# Editing a nanobody against a PaaI family thioesterase

The target was a PaaI family thioesterase from an uncultured Oscillibacter species.

Target sequence: MILRTQEDFRSYEERNGFLSNNHIHIDSVLPERSAVSVRIVPESRNAAGFVHGGLLMLLADVAASQTAMADGRQYVTQNTFVSFLSSVREGTLTAEGETVRRGKKTVLIRVRVCGETQKLLADASVTMMCTG

Starting nanobody, numbered sequentially rather than by an antibody scheme: QVQLQESGGGLVQAGGSLRLSCTVSGRIFSSFAVGWFRQAAGKGREFVAAMMWDDGKTYHTDSVKGRFTISKDSAKNTMYLQMNSLKPEDTAVYYCAHVTFRALIDGEWNSANWGQGTQVTVSS

Modelled complex:
Amino acid sequence: MILRTQEDFRSYEERNGFLSNNHIHIDSVLPERSAVSVRIVPESRNAAGFVHGGLLMLLADVAASQTAMADGRQYVTQNTFVSFLSSVREGTLTAEGETVRRGKKTVLIRVRVCGETQKLLADASVTMMCTG
Amino acid sequence: QVQLQESGGGLVQAGGSLRLSCTVSGRIFSSFAVGWFRQAAGKGREFVAAMMWDDGKTYHTDSVKGRFTISKDSAKNTMYLQMNSLKPEDTAVYYCAHVTFRALIDGEWNSANWGQGTQVTVSS
């Protein structure tokens, strides 16, 4: 399904508990670029009080999935490489996915995850594989 | 890391015009907005207008719609607020702010990146 409006995004989030339970929102979906965000809550933090790396990976995966699915096809994640560059304890974080290469079977997406001041927290390379 | 510098405030008679400028130092990511907020004496900070940096989509509060226009000059990395038909109730300190799209939509901008503000005073 191609998501186009804030209402579409909200409906998709409500149907996908892994997104809604983690306070993840789809902000925009464009043909070669998407943005998603997450609100940090106490449950989002690791033992040291910083945002879990796994949550940053999830946010990057959502950004990549939305970017790939913008062509109307279905995808699964084939692989992910994430560099964790910095961290924060709180706030709303944003991941921006941008198509690097769209092929017949695979789409390579670069994802940058940043904090509210644009501090770069993670840089990811995600390959999405088309399933239909 | 993003730095914001406001200018253009001043004293103006009711019905007059002012143009505020916000010069941005640093790169603005596409999922962020730059906008104008204002704070009248004894009141909280309120949203005035904002623009998404990537697609130029604009947002205005109802009380300024049709009177205030937000625009940008990408070459100068500067956003403008053109204020026409000014009223005494527009008197406030005007702040430029860098804010995520999500914060703008949710109305939760206390952690936005703020400029230092510029005073606009509209005399009757």

All structures and outcomes here were computed, and none was confirmed by experiment.

## Arginine in place of Glu108 and Ser111

In the binder's CDR3 loop, Glu108 grazed the target's Arg39, and Ser111 hydrogen-bonded to its Glu116. With arginine at both positions, the modelled interface improved, and this mutant became the current lead.

Arg111 formed salt bridges with target Glu90 and Glu116 and packed against Gly91, while binder Gln1 gained contact with target Thr117. Arg108 sat near the like-charged Arg39. Pairing with the acidic loops seems the likelier benefit, though neither edit was tested alone.

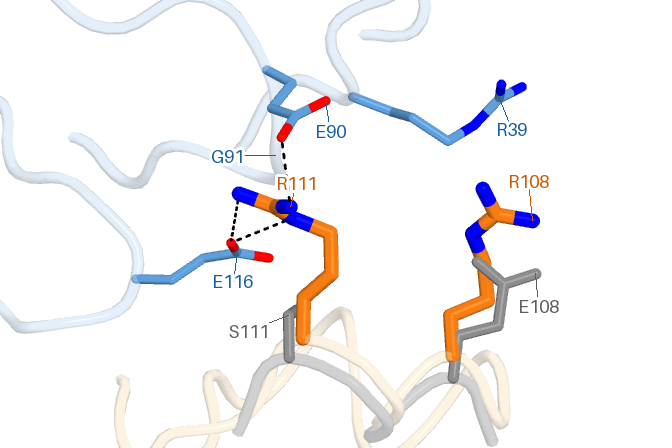
Arg111 and Arg108 with target Arg39, Glu90 and Glu116; close-ups show old side chains in gray, new ones in orange and target residues in blue. In every panel, a dashed line is a polar contact in that particular model; the description keeps to bonds found in a majority of the models.

## Glutamine in place of Arg102

Arg102, in CDR3, lay against the target's His25, Ser37 and Thr92 and formed a salt bridge with Asp27. Glutamine was predicted to weaken binding sharply.

No reliable pose emerged. Being shorter and neutral, glutamine presumably could not replace the charge pairing.

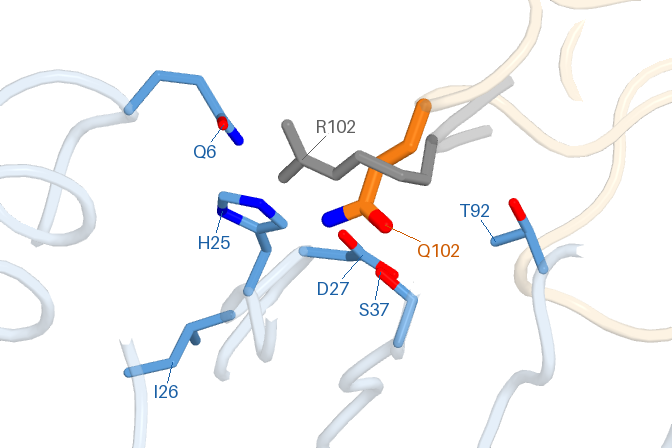
Gln102 overlaid on the lead's pose, with target His25, Asp27, Ser37 and Thr92.

## Lysine in place of Phe101, leucine in place of Ile105

Within CDR3, Phe101 rested on target Gln6 and Asp27, whereas Ile105 had no consistent contact. The mutant ranked about level with the current lead and was not kept.

Lys101 hydrogen-bonded to the Asp27 backbone, and Leu105 took over the packing on Gln6. Binder Asn113 replaced Gln1 against target Thr117. Gains and losses may have cancelled.

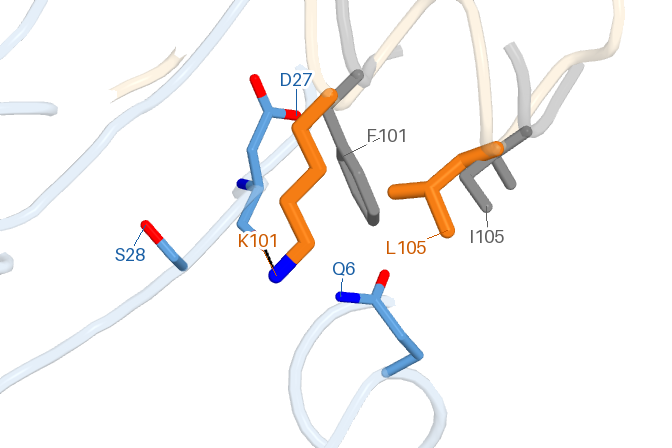
Lys101 and Leu105 with target Gln6, Asp27 and Ser28.

## Tyrosine in place of Phe29, valine in place of Phe32, leucine in place of Arg102

Both CDR1 phenylalanines packed on target Cys114 and Gln118, with Phe32 also reaching Glu116; Arg102 paired with target Asp27. The modelled interaction got much weaker.

The binder had no dependable placement. Losing the salt bridge might have sufficed, but the CDR1 edits could have contributed.

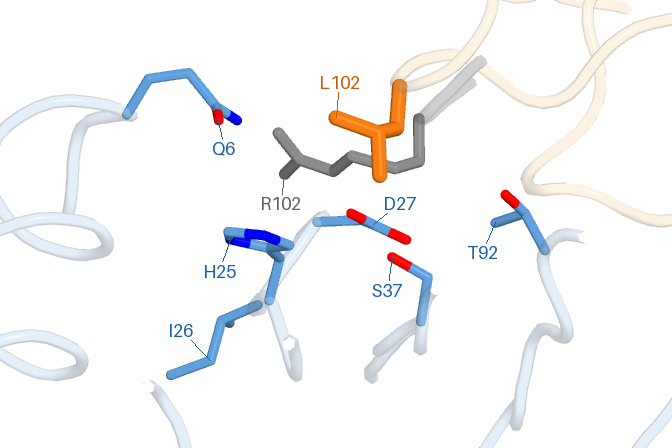
Leu102 overlaid on the lead's pose, with target His25, Asp27 and Ser37.

## Aspartate in place of Ile28, lysine in place of Phe32, tyrosine in place of Arg108

CDR1's Ile28 brushed target Gln118, Phe32 covered Cys114, Glu116 and Gln118, and Arg108 neighboured target Arg39. This mutant was expected to be a far weaker binder.

Its pose was uncertain. Putting charges where CDR1 had been hydrophobic may have spoiled the packing, although no edit could be blamed individually.

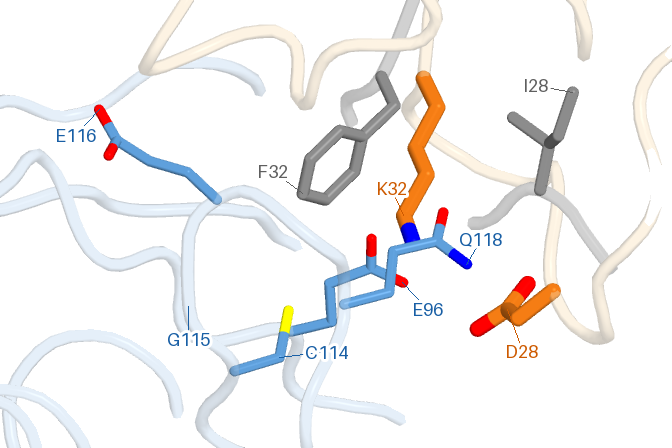
Lys32 and Asp28 overlaid on the lead's pose, with target Cys114, Glu116 and Gln118.

## Tryptophan in place of Phe29

Phe29 packed on the target's Cys114 and Gln118 and made a backbone hydrogen bond to the latter. Tryptophan was predicted to strengthen binding, making this the current lead.

Trp29 kept those contacts and extended to target Glu96, Arg112, Val113 and Leu120. Its larger ring probably buried more of the strand surface.

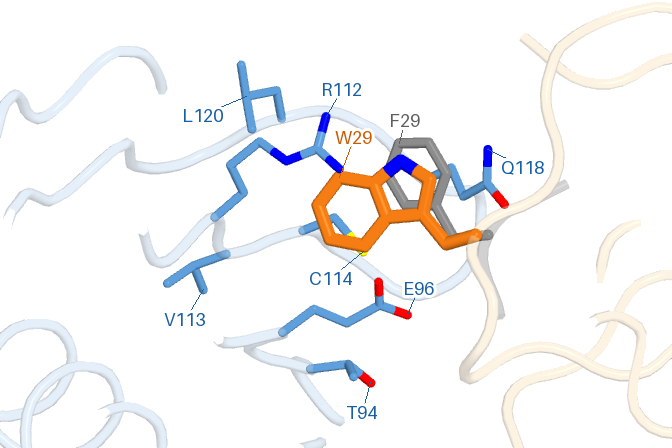
Trp29 with target Glu96, Arg112, Cys114, Gln118 and Leu120.

## Tryptophan in place of Phe32, tyrosine in place of Arg111

Phe32 sat against target Cys114, Glu116 and Gln118, and Arg111 bridged Glu90 and Glu116. The modelled interface deteriorated badly.

No pose could be trusted. Tyrosine cannot form salt bridges, and tryptophan may have been too bulky here; either could have mattered.

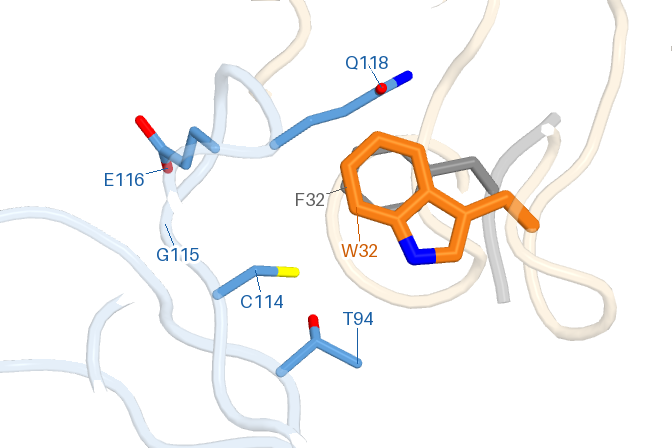
Trp32 with target Cys114, Glu116 and Gln118.

## Tyrosine in place of Ser30, serine in place of Thr100

Ser30, in CDR1, touched target Arg33 and hydrogen-bonded to Glu96, while CDR3's Thr100 skimmed Thr94 and Glu116. Predicted binding was essentially unchanged, so the current lead stayed.

Tyr30 added hydrogen bonds to the backbone of target Ser34 and Gly97, and Ser100 remained marginal. However, binder Arg27 and Trp29 lost their backbone hydrogen bonds to target Gln118. Along with other shifts, this may have offset the gains.

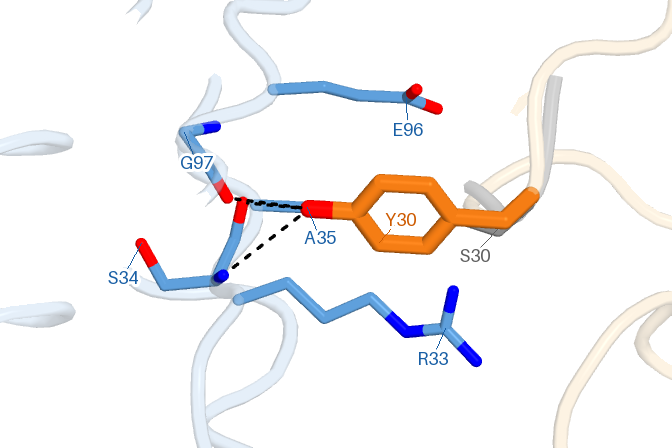
Tyr30 with target Arg33, Ser34, Glu96 and Gly97.

## Aspartate in place of Ile28, tyrosine in place of Phe101

Ile28 only grazed target Gln118, and Phe101 leaned on Gln6 and Asp27. The mutant ranked far worse.

Without a credible pose, contacts could not explain this. Asp28 had also appeared in an earlier poor mutant, making it a suspect, but it was never isolated.

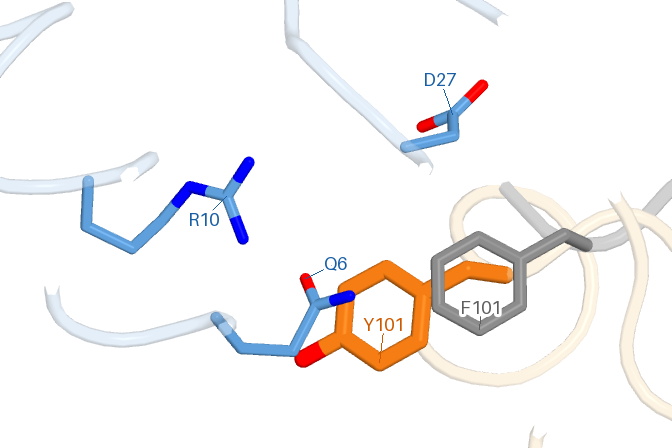
Tyr101 with target Gln6, Arg10 and Asp27.

## Isoleucine in place of Arg102

In the current lead, Arg102 hydrogen-bonded to target Ser37 as well as pairing with Asp27. With isoleucine, the modelled interaction got far weaker.

The pose was unresolved. Since polar glutamine and hydrophobic isoleucine had each fared poorly alone, the site probably needed arginine's charge and reach.

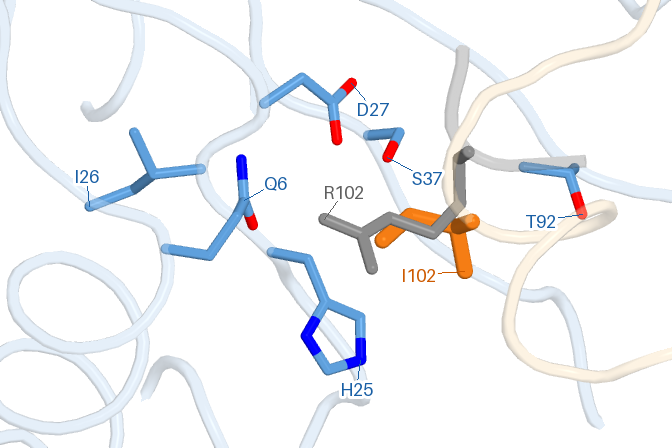
Ile102 with target His25, Asp27, Ser37 and Thr92.

## Aspartate in place of Arg102, lysine in place of Arg108

Arg102 was paired with target Asp27, and Arg108 lay near target Arg39. Together, these edits were predicted to weaken binding greatly.

No convincing complex formed. Lysine preserved the charge at 108, so the likelier cause was Asp102, whose negative charge would repel Asp27.

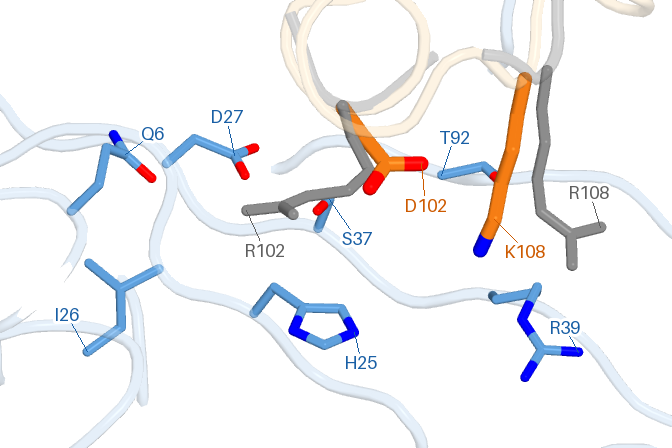
Asp102 and Lys108 overlaid on the lead's pose, with target Asp27, Ser37 and Arg39.

## Proline in place of Trp29, tyrosine in place of Phe32

Trp29 spread over the target around Cys114 and made a backbone hydrogen bond to Gln118; Phe32 shared that patch. The modelled interface deteriorated steeply.

The binder's position was left uncertain. Proline lacks both an aromatic ring and a backbone NH and may have distorted CDR1, though the hydroxyl of Tyr32 could also have hurt.

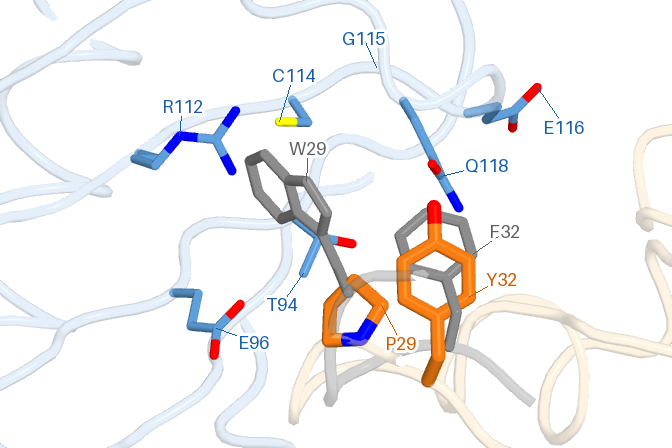
Pro29 and Tyr32 with target Arg112, Cys114, Glu116 and Gln118.

## Phenylalanine in place of Trp29, tyrosine in place of Ser30, aspartate in place of Asn110

Trp29 covered the patch around target Cys114, Ser30 touched Arg33 and Glu96, and CDR3's Asn110 had no stable contact. This mutant was expected to be a stronger binder and became the current lead.

Phe29 gave up target Val113 and Leu120 but kept the backbone bond to Gln118. Tyr30 packed on target Arg33, Ser34, Ala35 and Glu96 and hydrogen-bonded to the Ser34 and Gly97 backbone. Asp110 still made no lasting contact. Tyrosine may fit better beside phenylalanine than beside tryptophan, but the other edits differed between the Tyr30 mutants too.

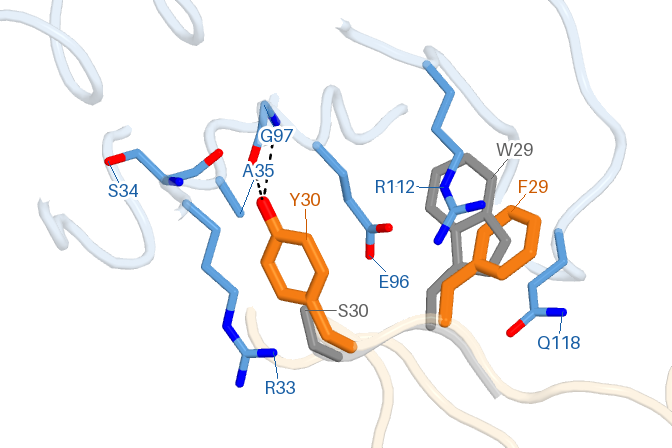
Phe29 and Tyr30 with target Arg33, Ser34, Glu96, Gly97 and Gln118.

## Asparagine in place of Tyr30

Tyr30 lay across target residues 33 to 35 and Glu96, hydrogen-bonding to the Ser34 and Gly97 backbone. With asparagine, the design ranked much worse.

Asn30 managed only packing on Arg33 and a backbone hydrogen bond to Glu96, probably being too short to reach further. Elsewhere, binder Arg102 lost a hydrogen bond to the target's Ile26 backbone, and Asn113 left target Thr117.

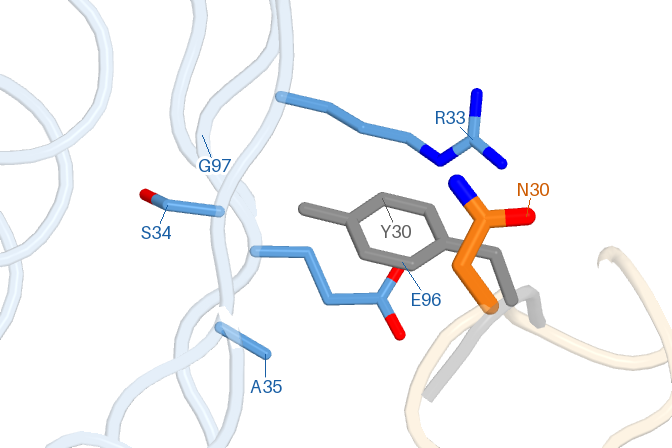
Asn30 with target Arg33, Ser34, Glu96 and Gly97.

## Histidine in place of Tyr30

Tyr30 offered the same target strands both ring packing and hydrogen bonds. The modelled interaction got weaker with histidine, though less so than with asparagine.

His30 packed on Arg33 and Glu96 but lost the bonds to Ser34 and Gly97, and Arg102 again lost its bond to target Ile26. A ring apparently recovered only part of what tyrosine supplied.

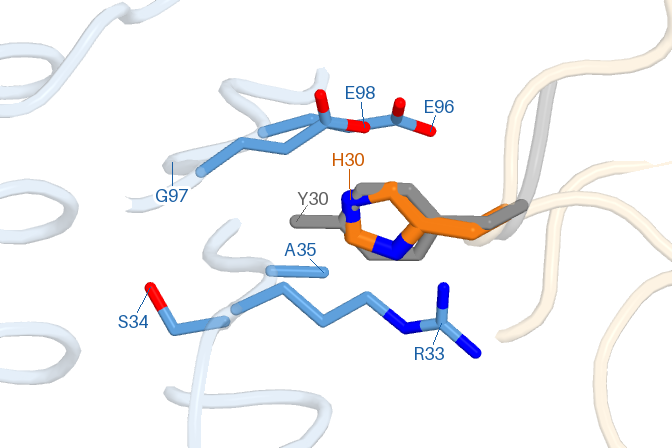
His30 with target Arg33, Ser34, Glu96 and Gly97.

## Glutamate in place of Asp54, glutamine in place of Arg102, aspartate in place of Arg108

CDR2's Asp54 formed a salt bridge with target Arg33, Arg102 another with Asp27, and Arg108 sat near Arg39. Binding was predicted to weaken severely.

No pose was well supported. Gln102 had been very damaging alone, so this revealed little about the other edits.

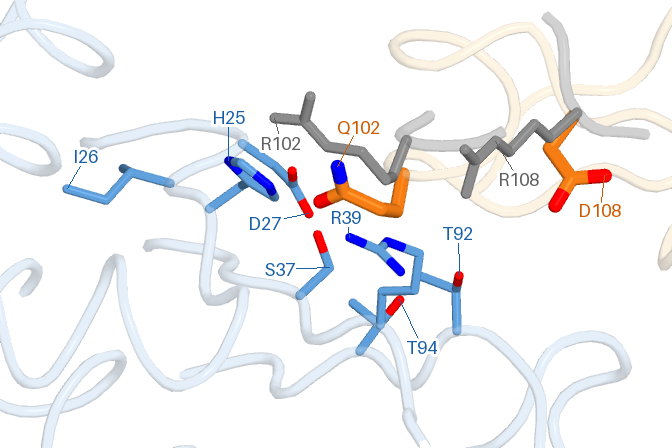
Gln102 and Asp108 overlaid on the lead's pose, with target Asp27, Ser37 and Arg39.

## Lysine in place of Tyr30, arginine in place of Ser31, histidine in place of Arg108

Tyr30 spanned target Arg33 and Glu96, its neighbour Ser31 hydrogen-bonded to Glu96, and Arg108 bordered Arg39. The mutant was expected to be a much weaker binder.

It found no secure pose. Losing the tyrosine and bringing positive charges near target Arg33 and Arg112 were plausible causes, but could not be separated.

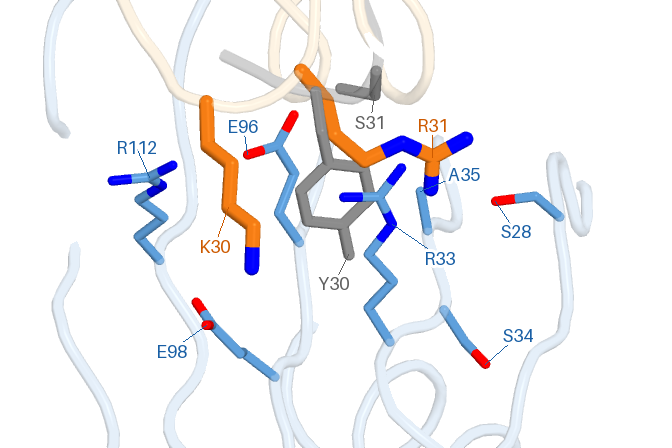
Lys30 and Arg31 overlaid on the lead's pose, with target Arg33, Glu96 and Arg112.

## What this target wants from a binder

The best design differed from the start by Tyr30, Arg108, Asp110 and Arg111. It ranked far better than the start, with a confidently predicted interface.

Final sequence: QVQLQESGGGLVQAGGSLRLSCTVSGRIFYSFAVGWFRQAAGKGREFVAAMMWDDGKTYHTDSVKGRFTISKDSAKNTMYLQMNSLKPEDTAVYYCAHVTFRALIDGRWDRANWGQGTQVTVSS

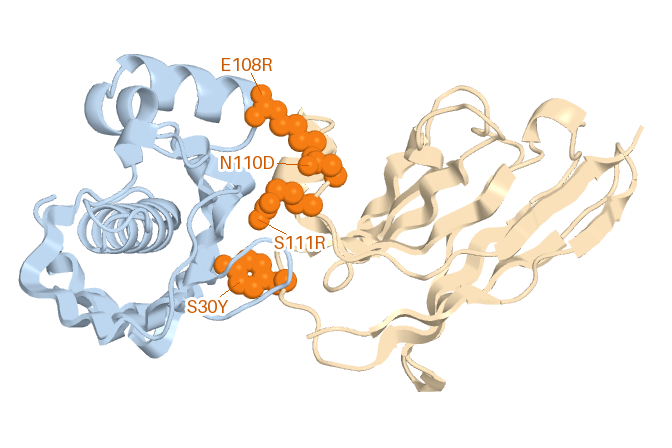
The final complex, with the target in pale blue, the binder in pale orange and side chains that differ from the start as orange spheres.

In CDR1, the predictions favored an aromatic residue at 29 over target Cys114 and Gln118, and tyrosine at 30, reaching the Ser34 and Gly97 backbone. Tryptophan at 29 helped beside Ser30, but the best design paired phenylalanine with Tyr30. Phe32 seemed worth keeping, although it was only ever replaced alongside other edits.

In CDR3, they favored arginine at 102 against target Asp27 and, less certainly, at 111 against Glu90 and Glu116. Binder Ser31, Asp54 and His98 supplied further polar contacts, to target Glu96, Arg33 and Gln118 respectively. Arg108 and Asp110 were carried along without demonstrated benefit of their own.

The predictions argued most clearly against replacing Arg102 or shortening Tyr30. Aspartate at 28 and proline at 29 also looked risky, on the weaker evidence of combined edits.